The target was O-acetyl-ADP-ribose deacetylase (regulator of RNase III), a Macro domain protein from Alicyclobacillus.

Target sequence: MQVQVGHGSITLVQGDITHQDVDAIVNAANKTLLGGGGVDGAIHQAAGPELLAECKRIRKEVLGGAYVETAQPVMTNGYRLKARHVIHVVGPICGIDPHPDRLLAAAYRNCLQLAAEAGLKSVAFPSISTGAFGCDVRWASRIALGTIVDFLRGVDATGADDKEAVERSEPAEKSGLRARDATASHHGPGGIAEVRMVLFTRADYDVYVEALEAVLAEG

Starting minibinder sequence: MLTEEQERIFGIQVKLYLSVRKKFLKKVREYRKEGSEEIKKIVDELKKMNDELEKIMQDYENKYDS

Predicted structure:
């Protein structure tokens, strides 16, 4: 299923995120960036060992040895993946983290902002936090798609439209790019032409279809 | 920058951490569904273990891989 939103498109795909031929795929990571199960494990396995090595280097050199903060993504190369880059983000743990709705929205927005700042044109997301992190998929799908729709329409956290949509003529190619926090973000959608939501199961895909229809009917 | 022995030790820490973390997240989900005091005690214990292992791994990296 694909719909046009603002200057871009949203595509819902039932499939495997490691097979997506896009500029970046998003990894639902944990704060250590050391890998894990689920989507995180699949991405590391498909990308090869260089991905883990870069994740360790980013923690040491960019983050000063600290763990990744929730909703604050980092970017790596894609290595053996079809995608050119991986954007690693930690979503909220439902039942533990406060304000999981705000954190989940920030995770999506900050990934998109990082991709736009890097000059990327296509990004594929998994359903963030709906696996081991325990967030309800219907609830999460409304937040995810609402955030993506707002981003593609150029609506920021203040509600101001982006008056100076900047076309990027050259993509950013630096590995290790770090997203600014959401309050420092001033760019609209940049050159992002496609956002994919990649759902592994048909059940999750159907939930995201319903959520997309609802979000678009509200706007 | 880690020696072979230091990599082996860190690998053991990481394996243990991932095992504890998996159990912790599973028990959190169970608590959200059932909400019993017994499940809450297990969640709290697993959170302590998870947080201790995160500190151990971070301290190891800072000491030997800086």
């Amino acid at each position: 299923m694909q719909v046009q939103v603002g200057h871009g498109s949203i595509t819902l795909v039932q499939g495997d995120i490691t097979h997506q031929d896009v500029d970046a795929i998003v990894n639902a990571a944990n704060k250590t960036l050391l890998g894990g199960g689920g989507v995180d494990g699949a991405i590391h396995q498909a990308a090869g060992p260089e991905l883990l090595a870069e994740c360790k280097r980013i923690r040491k050199e960019v983050l000063g040895g600290a763990y990744v903060e929730t909703a604050q993504p980092v970017m790596t190369n894609g290595y053996r993946l079809k995608a050119r880059h991986v954007i690693h983000v930690v979503g909220p743990i439902c039942g533990i983290d406060p304000h999981p709705d705000r954190l989940l929205a920030a995770a999506y927005r900050n990934c998109l902002q990082l991709a736009a700042e890097a000059g990327l044109k296509s990004v594929a997301f998994p359903s963030i936090s709906t696996g081991a992190f325990g967030c309800d998929v219907r609830w999460a799908s409304r937040i995810a798609l609402g955030t993506i729709v707002d981003f593609l329409r150029g609506v920021d956290a203040t509600g101001a439209d982006d008056k100076e949509a900047v076309e990027r003529s050259e993509p950013a190619e630096k590995s290790g790019l770090r997203a600014r926090d959401a309050t420092a973000s001033h760019h609209g959608p940049g050159g992002i032409a496609e956002v994919r939501m990649v759902l592994f199961t048909r059940a999750d895909y159907d939930v995201y279809v319903e959520a997309l229809e609802a979000v678009l009917a509200e706007g | 920058m880690l020696t072979e022995e230091q990599e082996r030790i860190f690998g053991i820490q990481v394996k243990l951490y991932l095992s504890v973390r998996k159990k912790f997240l599973k028990k959190v989900r169970e608590y959200r569904k059932e909400g019993s005091e017994e499940i809450k005690k297990i969640v709290d214990e697993l959170k302590k273990m998870n947080d201790e292992l995160e500190k151990i791994m971070q301290d190891y990296e800072n000491k030997y891989d800086s």

All structures and binding effects were computed rather than measured, and they could be mistaken.

The first design carried Leu18His, which according to the model probably raised affinity by a large margin. Leu18, on the binder's first helix, had only grazed the target loop at Gly35 and Gly36. Histidine lay against Gly36 and hydrogen-bonded to the backbone of Gly35. Glycines leave their main chain accessible, which plausibly made a polar ring a better partner than leucine. Elsewhere, binder Leu25 picked up target Ala132, and binder Gln58 gained packing and a backbone hydrogen bond with target Tyr67. This became the working design.

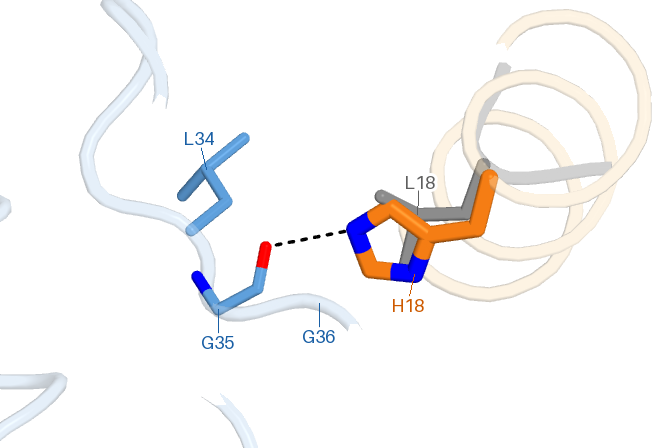
Leu18His beside target Leu34, Gly35 and Gly36, with the old side chain in gray, the new one in orange and the target residues in blue. Each close-up shows one of several predicted models, with close polar atoms joined by dashes; the text follows the consensus of the predictions, so the two can differ.

Leu25Tyr, if put to the test, was expected to fall far behind the working design. Leu25, also on the first helix, had nestled against target Ile93, Ala132 and Phe133, and with tyrosine the binder could not be placed reliably. A larger ring bearing a hydroxyl may have been hard to fit into that nonpolar patch.

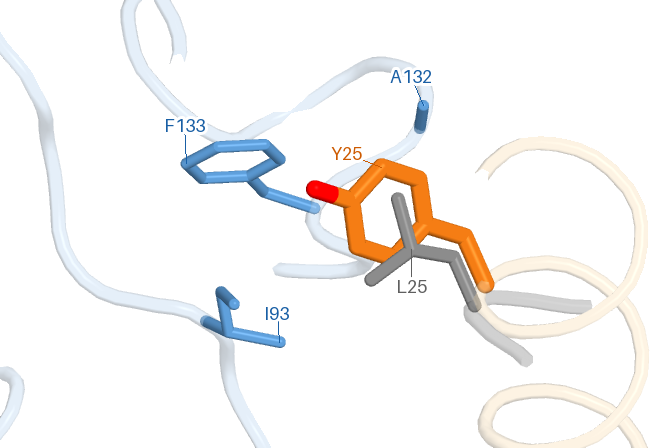
Leu25Tyr with target Ile93, Ala132 and Phe133.

Leu25Phe was flagged in the prediction as probably much looser than the working design. Phenylalanine reached the same target residues as leucine, but binder Arg29 lost its packing on target Gly134, and binder Gln58 lost its backbone hydrogen bond to target Tyr67. I inferred that the ring's bulk had shifted the binder, so the hydroxyl was unlikely to have been tyrosine's only problem.

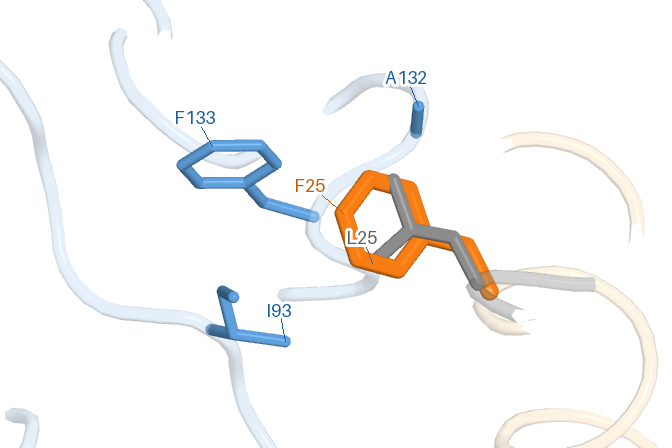
Leu25Phe with target Ile93, Ala132 and Phe133.

The computed effect of Glu54Arg was a sharp drop in affinity. On the second helix, Glu54 had rested against target Lys31 and Tyr67, with a salt bridge to the lysine and a backbone hydrogen bond to the tyrosine. The variant gave no trustworthy complex, but reversing the charge presumably turned attraction to Lys31 into repulsion.

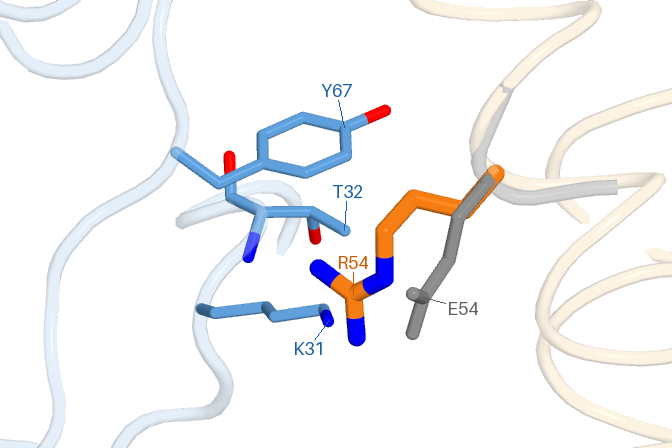
Glu54Arg laid onto the earlier design's pose, with target Lys31, Thr32 and Tyr67.

Next came Glu61Asp, and the predicted call was greatly reduced binding. Glu61, further along the second helix, had formed a salt bridge with target Arg59. Aspartate kept the charge, yet the binder's position became uncertain. Being a methylene shorter, it may have lacked the reach for that pairing.

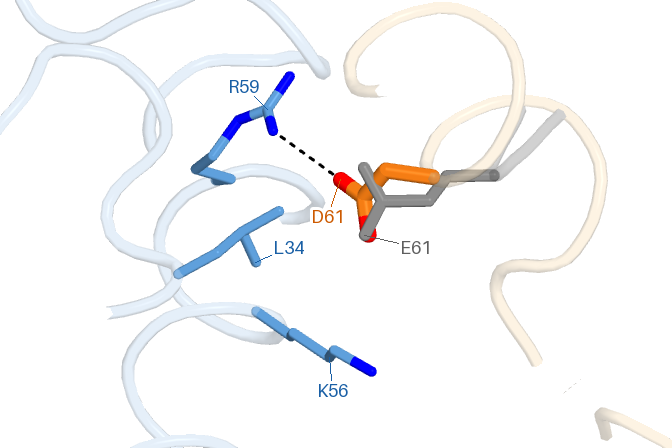
Glu61Asp with target Leu34, Lys56 and Arg59.

For Arg32Phe, the model expected binding to fall steeply. From the first helix, Arg32 had lain along target Cys94 and Gly95 and hydrogen-bonded to the backbone of target Gly134. Phenylalanine kept only the Gly95 contact, and the backbone hydrogen bond between binder Gln58 and target Tyr67 also disappeared. A rigid ring seemed less able to follow these loops than a flexible, polar chain.

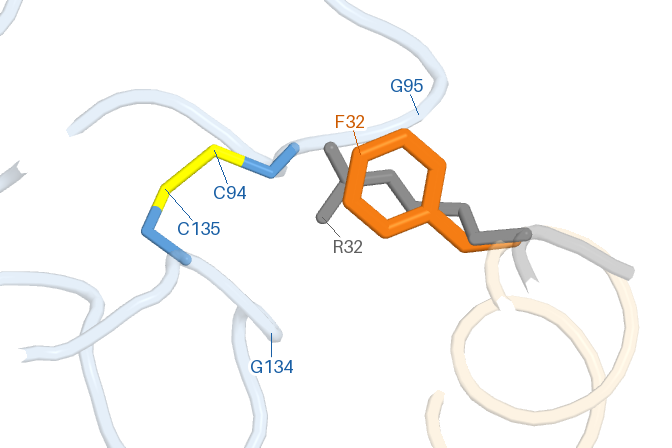
Arg32Phe with target Cys94, Gly95, Gly134 and Cys135.

By the model's account, Gln58Leu probably left affinity about where it was. At this second-helix position, leucine gave up glutamine's hydrogen bond to the backbone of target Gly65 but retained the packing and backbone hydrogen bond with target Tyr67. Target Arg59 meanwhile gained packing from binder Glu61 and a hydrogen bond from binder Asn62. Either the bond to Gly65 mattered little or these gains offset it. The working design still carried Leu18His alone.

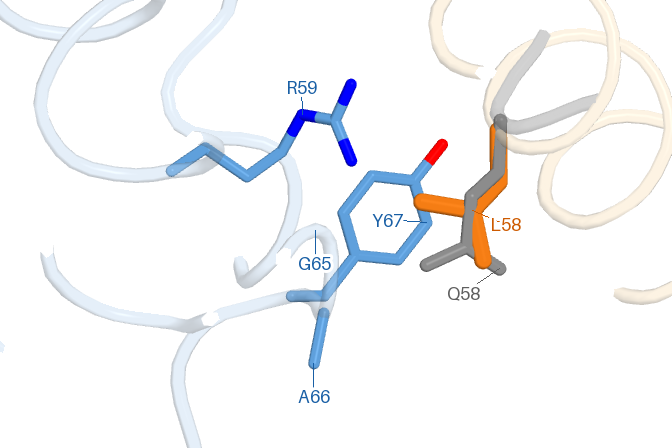
Gln58Leu with target Arg59, Gly65, Ala66 and Tyr67.

In a binding test, Arg32Trp/Glu61Phe was predicted to trail the working design badly. Trp32 touched target Gly95 and Ile96, abandoning Cys94 and the bond to Gly134. Phe61 traded the salt bridge for packing against target Leu34, Lys56, Arg59 and Gly65. Binder Met57 gained target Thr32, but binder Phe24 came off target Ile96, binder Leu25 left target Ala132 and Phe133, and binder Arg21 approached the like charge of target Lys31. The new aromatic contacts apparently did not repay the disruption, although the cost could not be divided between the mutations.

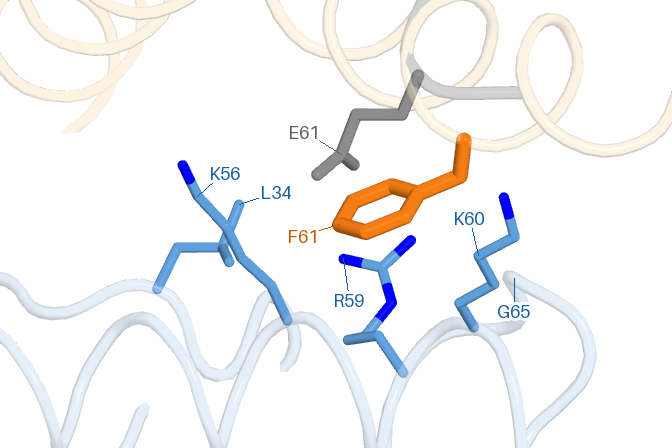
Glu61Phe with target Leu34, Lys56, Arg59, Lys60 and Gly65.

The model marked Arg21Glu/Leu25Gly as probably far looser than the working design. Arg21, on the first helix, had only brushed target Asn30, Ile93 and Phe133, whereas Leu25 had been seated on the nonpolar patch. No dependable arrangement emerged for the variant. Glycine removes a side chain and tends to destabilize helices, which offered one explanation, but the charge reversal could also have contributed.

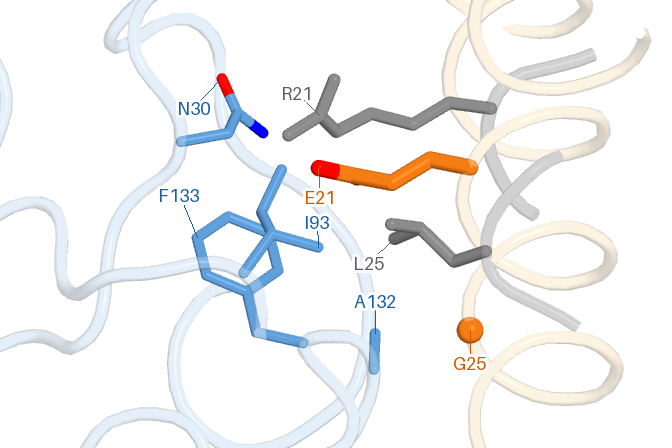
Arg21Glu/Leu25Gly with target Asn30, Ile93, Ala132 and Phe133.

What Phe24Val did in the calculation was lower affinity substantially. Phe24 had extended from the first helix onto target Ile96, and with valine the model could not settle on a binding mode. Valine is hydrophobic too, but it was probably too short to cover the isoleucine.

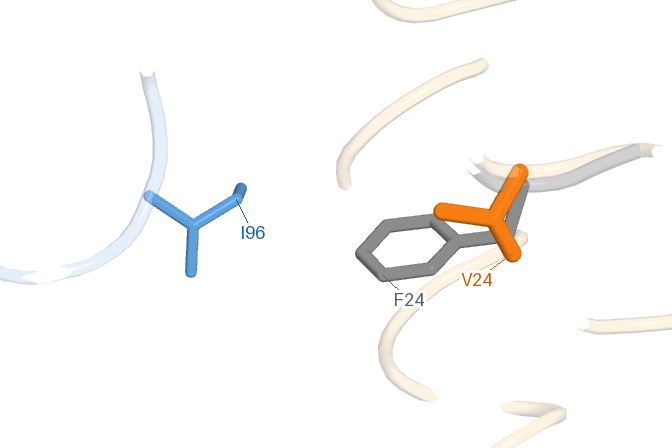
Phe24Val laid onto the earlier design's pose, with target Ile96.

When Leu25Ile/Ser66Glu was examined, the prediction was for much weaker binding. Leu25 had contacted target Ile93, Ala132 and Phe133, while the binder's C-terminal Ser66 had scarcely reached target Lys60. The variant's placement was too uncertain to read new contacts from. Isoleucine branches closer to the backbone and may have fitted the patch poorly, though its effect was not separated from the glutamate's.

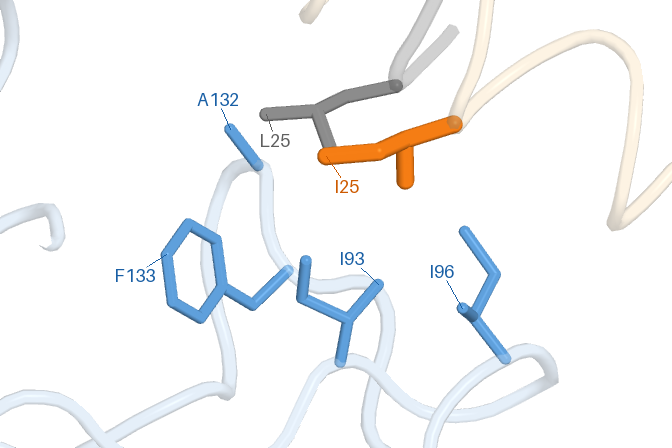
Leu25Ile with target Ile93, Ile96, Ala132 and Phe133.

For Gln58Met/Ser66Pro, the model expected binding to rise. Met58 lost the hydrogen bond to target Gly65, preserved the packing and backbone hydrogen bond with target Tyr67, and added packing on target Ala66. Pro66, like the serine, only skimmed target Lys60. Methionine's long, pliable chain may have spread over the loop better than glutamine or leucine had, but neither mutation was tried alone, so the credit belonged to the pair. Both joined Leu18His in the working design.

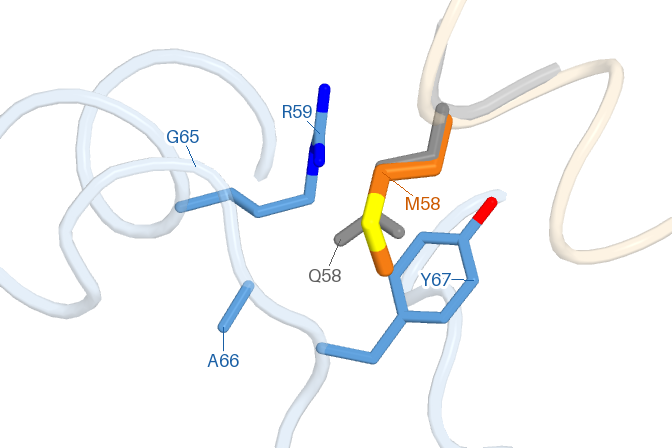
Gln58Met with target Arg59, Gly65, Ala66 and Tyr67.

Arg29Lys/Asn62Lys was expected to come out far behind this new working design if tested. On the first helix, Lys29 still leaned on target Gly134 but lacked arginine's hydrogen bond to the backbone of target Ala132. On the second, Asn62 had made glancing contact with target Arg59 and Gly65, and Lys62 found no lasting partner. Binder Met58 also lost its packing on target Ala66 and its backbone hydrogen bond to target Tyr67. Positive charge alone may not have replaced the guanidinium group, although either mutation could have caused the decline.

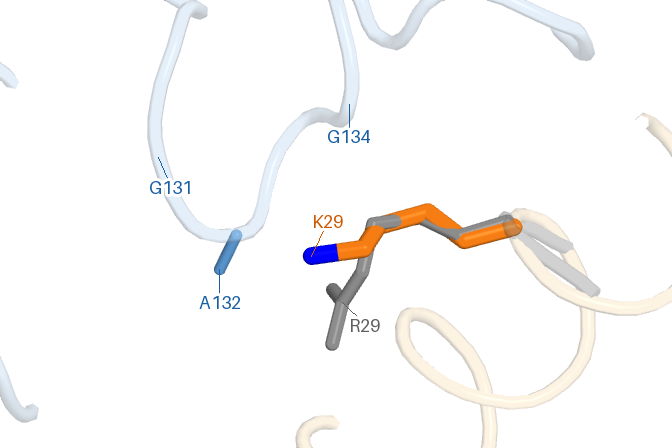
Arg29Lys with target Gly131, Ala132 and Gly134.

Arg32Gln/Ile39Ser registered in the model as probably indistinguishable from the working design. Gln32 stayed against target Cys94 and Gly95 without the hydrogen bond to Gly134. Binder position 39, on the second helix, had no persistent contact with the target before or after. Neither mutation was carried forward.

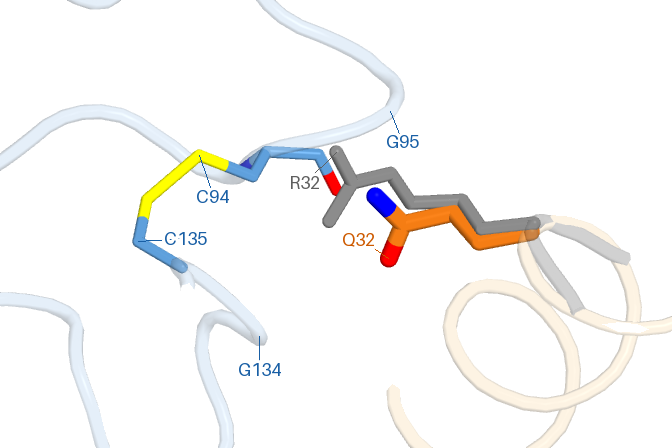
Arg32Gln, from the paired design, with target Cys94, Gly95, Gly134 and Cys135.

The computed effect of Arg32Gln alone was to leave affinity essentially unchanged, and the working design kept its arginine. Again the packing on target Cys94 and Gly95 survived while the bond to Gly134 went. That suggested the bond was dispensable, and that phenylalanine had suffered more from its shape or from losing Cys94, which tryptophan had also missed.

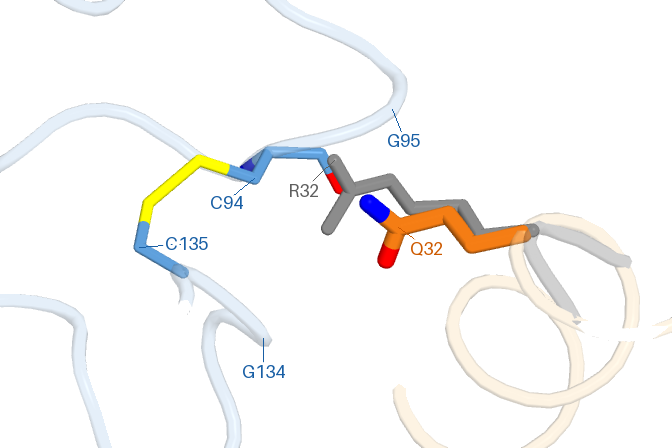
Arg32Gln alone, with target Cys94, Gly95, Gly134 and Cys135.

The best design overall was Leu18His/Gln58Met/Ser66Pro, predicted to bind far better than the starting minibinder, with a confidently modelled interface.

Final sequence: MLTEEQERIFGIQVKLYHSVRKKFLKKVREYRKEGSEEIKKIVDELKKMNDELEKIMMDYENKYDP

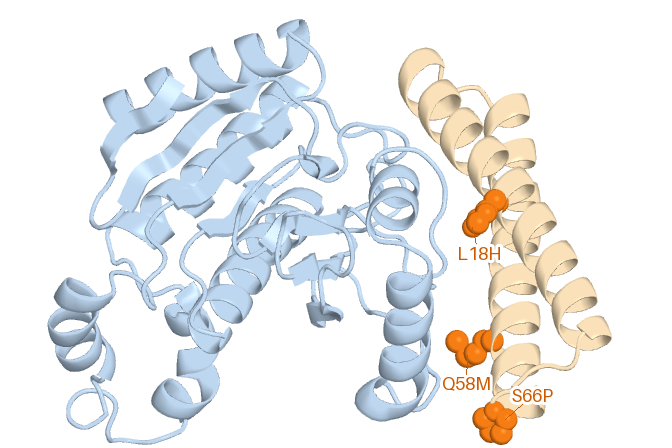
The whole final complex, with the target in pale blue, the binder in pale orange and the side chains of Leu18His, Gln58Met and Ser66Pro as orange spheres.

On the binder's first helix, the predictions favored histidine at position 18, where it could hydrogen-bond to the backbone of target Gly35. They also favored closely fitted hydrophobic side chains, with Phe24 on target Ile96 and Leu25 on target Ile93, Ala132 and Phe133. Arginine looked the safer choice at position 29, bonding to the backbone of target Ala132, although that evidence came from a paired mutation. Position 32 accepted a flexible polar chain, arginine or glutamine, lying along target Cys94 and Gly95.

On the second helix, they favored glutamates at positions 54 and 61, paired with target Lys31 and Arg59, while binder Asp65 in the tail kept an untested salt bridge to target Lys60. Position 58 tolerated polar or nonpolar side chains against target Tyr67 and did best as methionine accompanied by Pro66. The predictions argued against aromatic rings at binder positions 25 and 32, a small side chain at 24, a positive charge at 54 and a shortened acid at 61.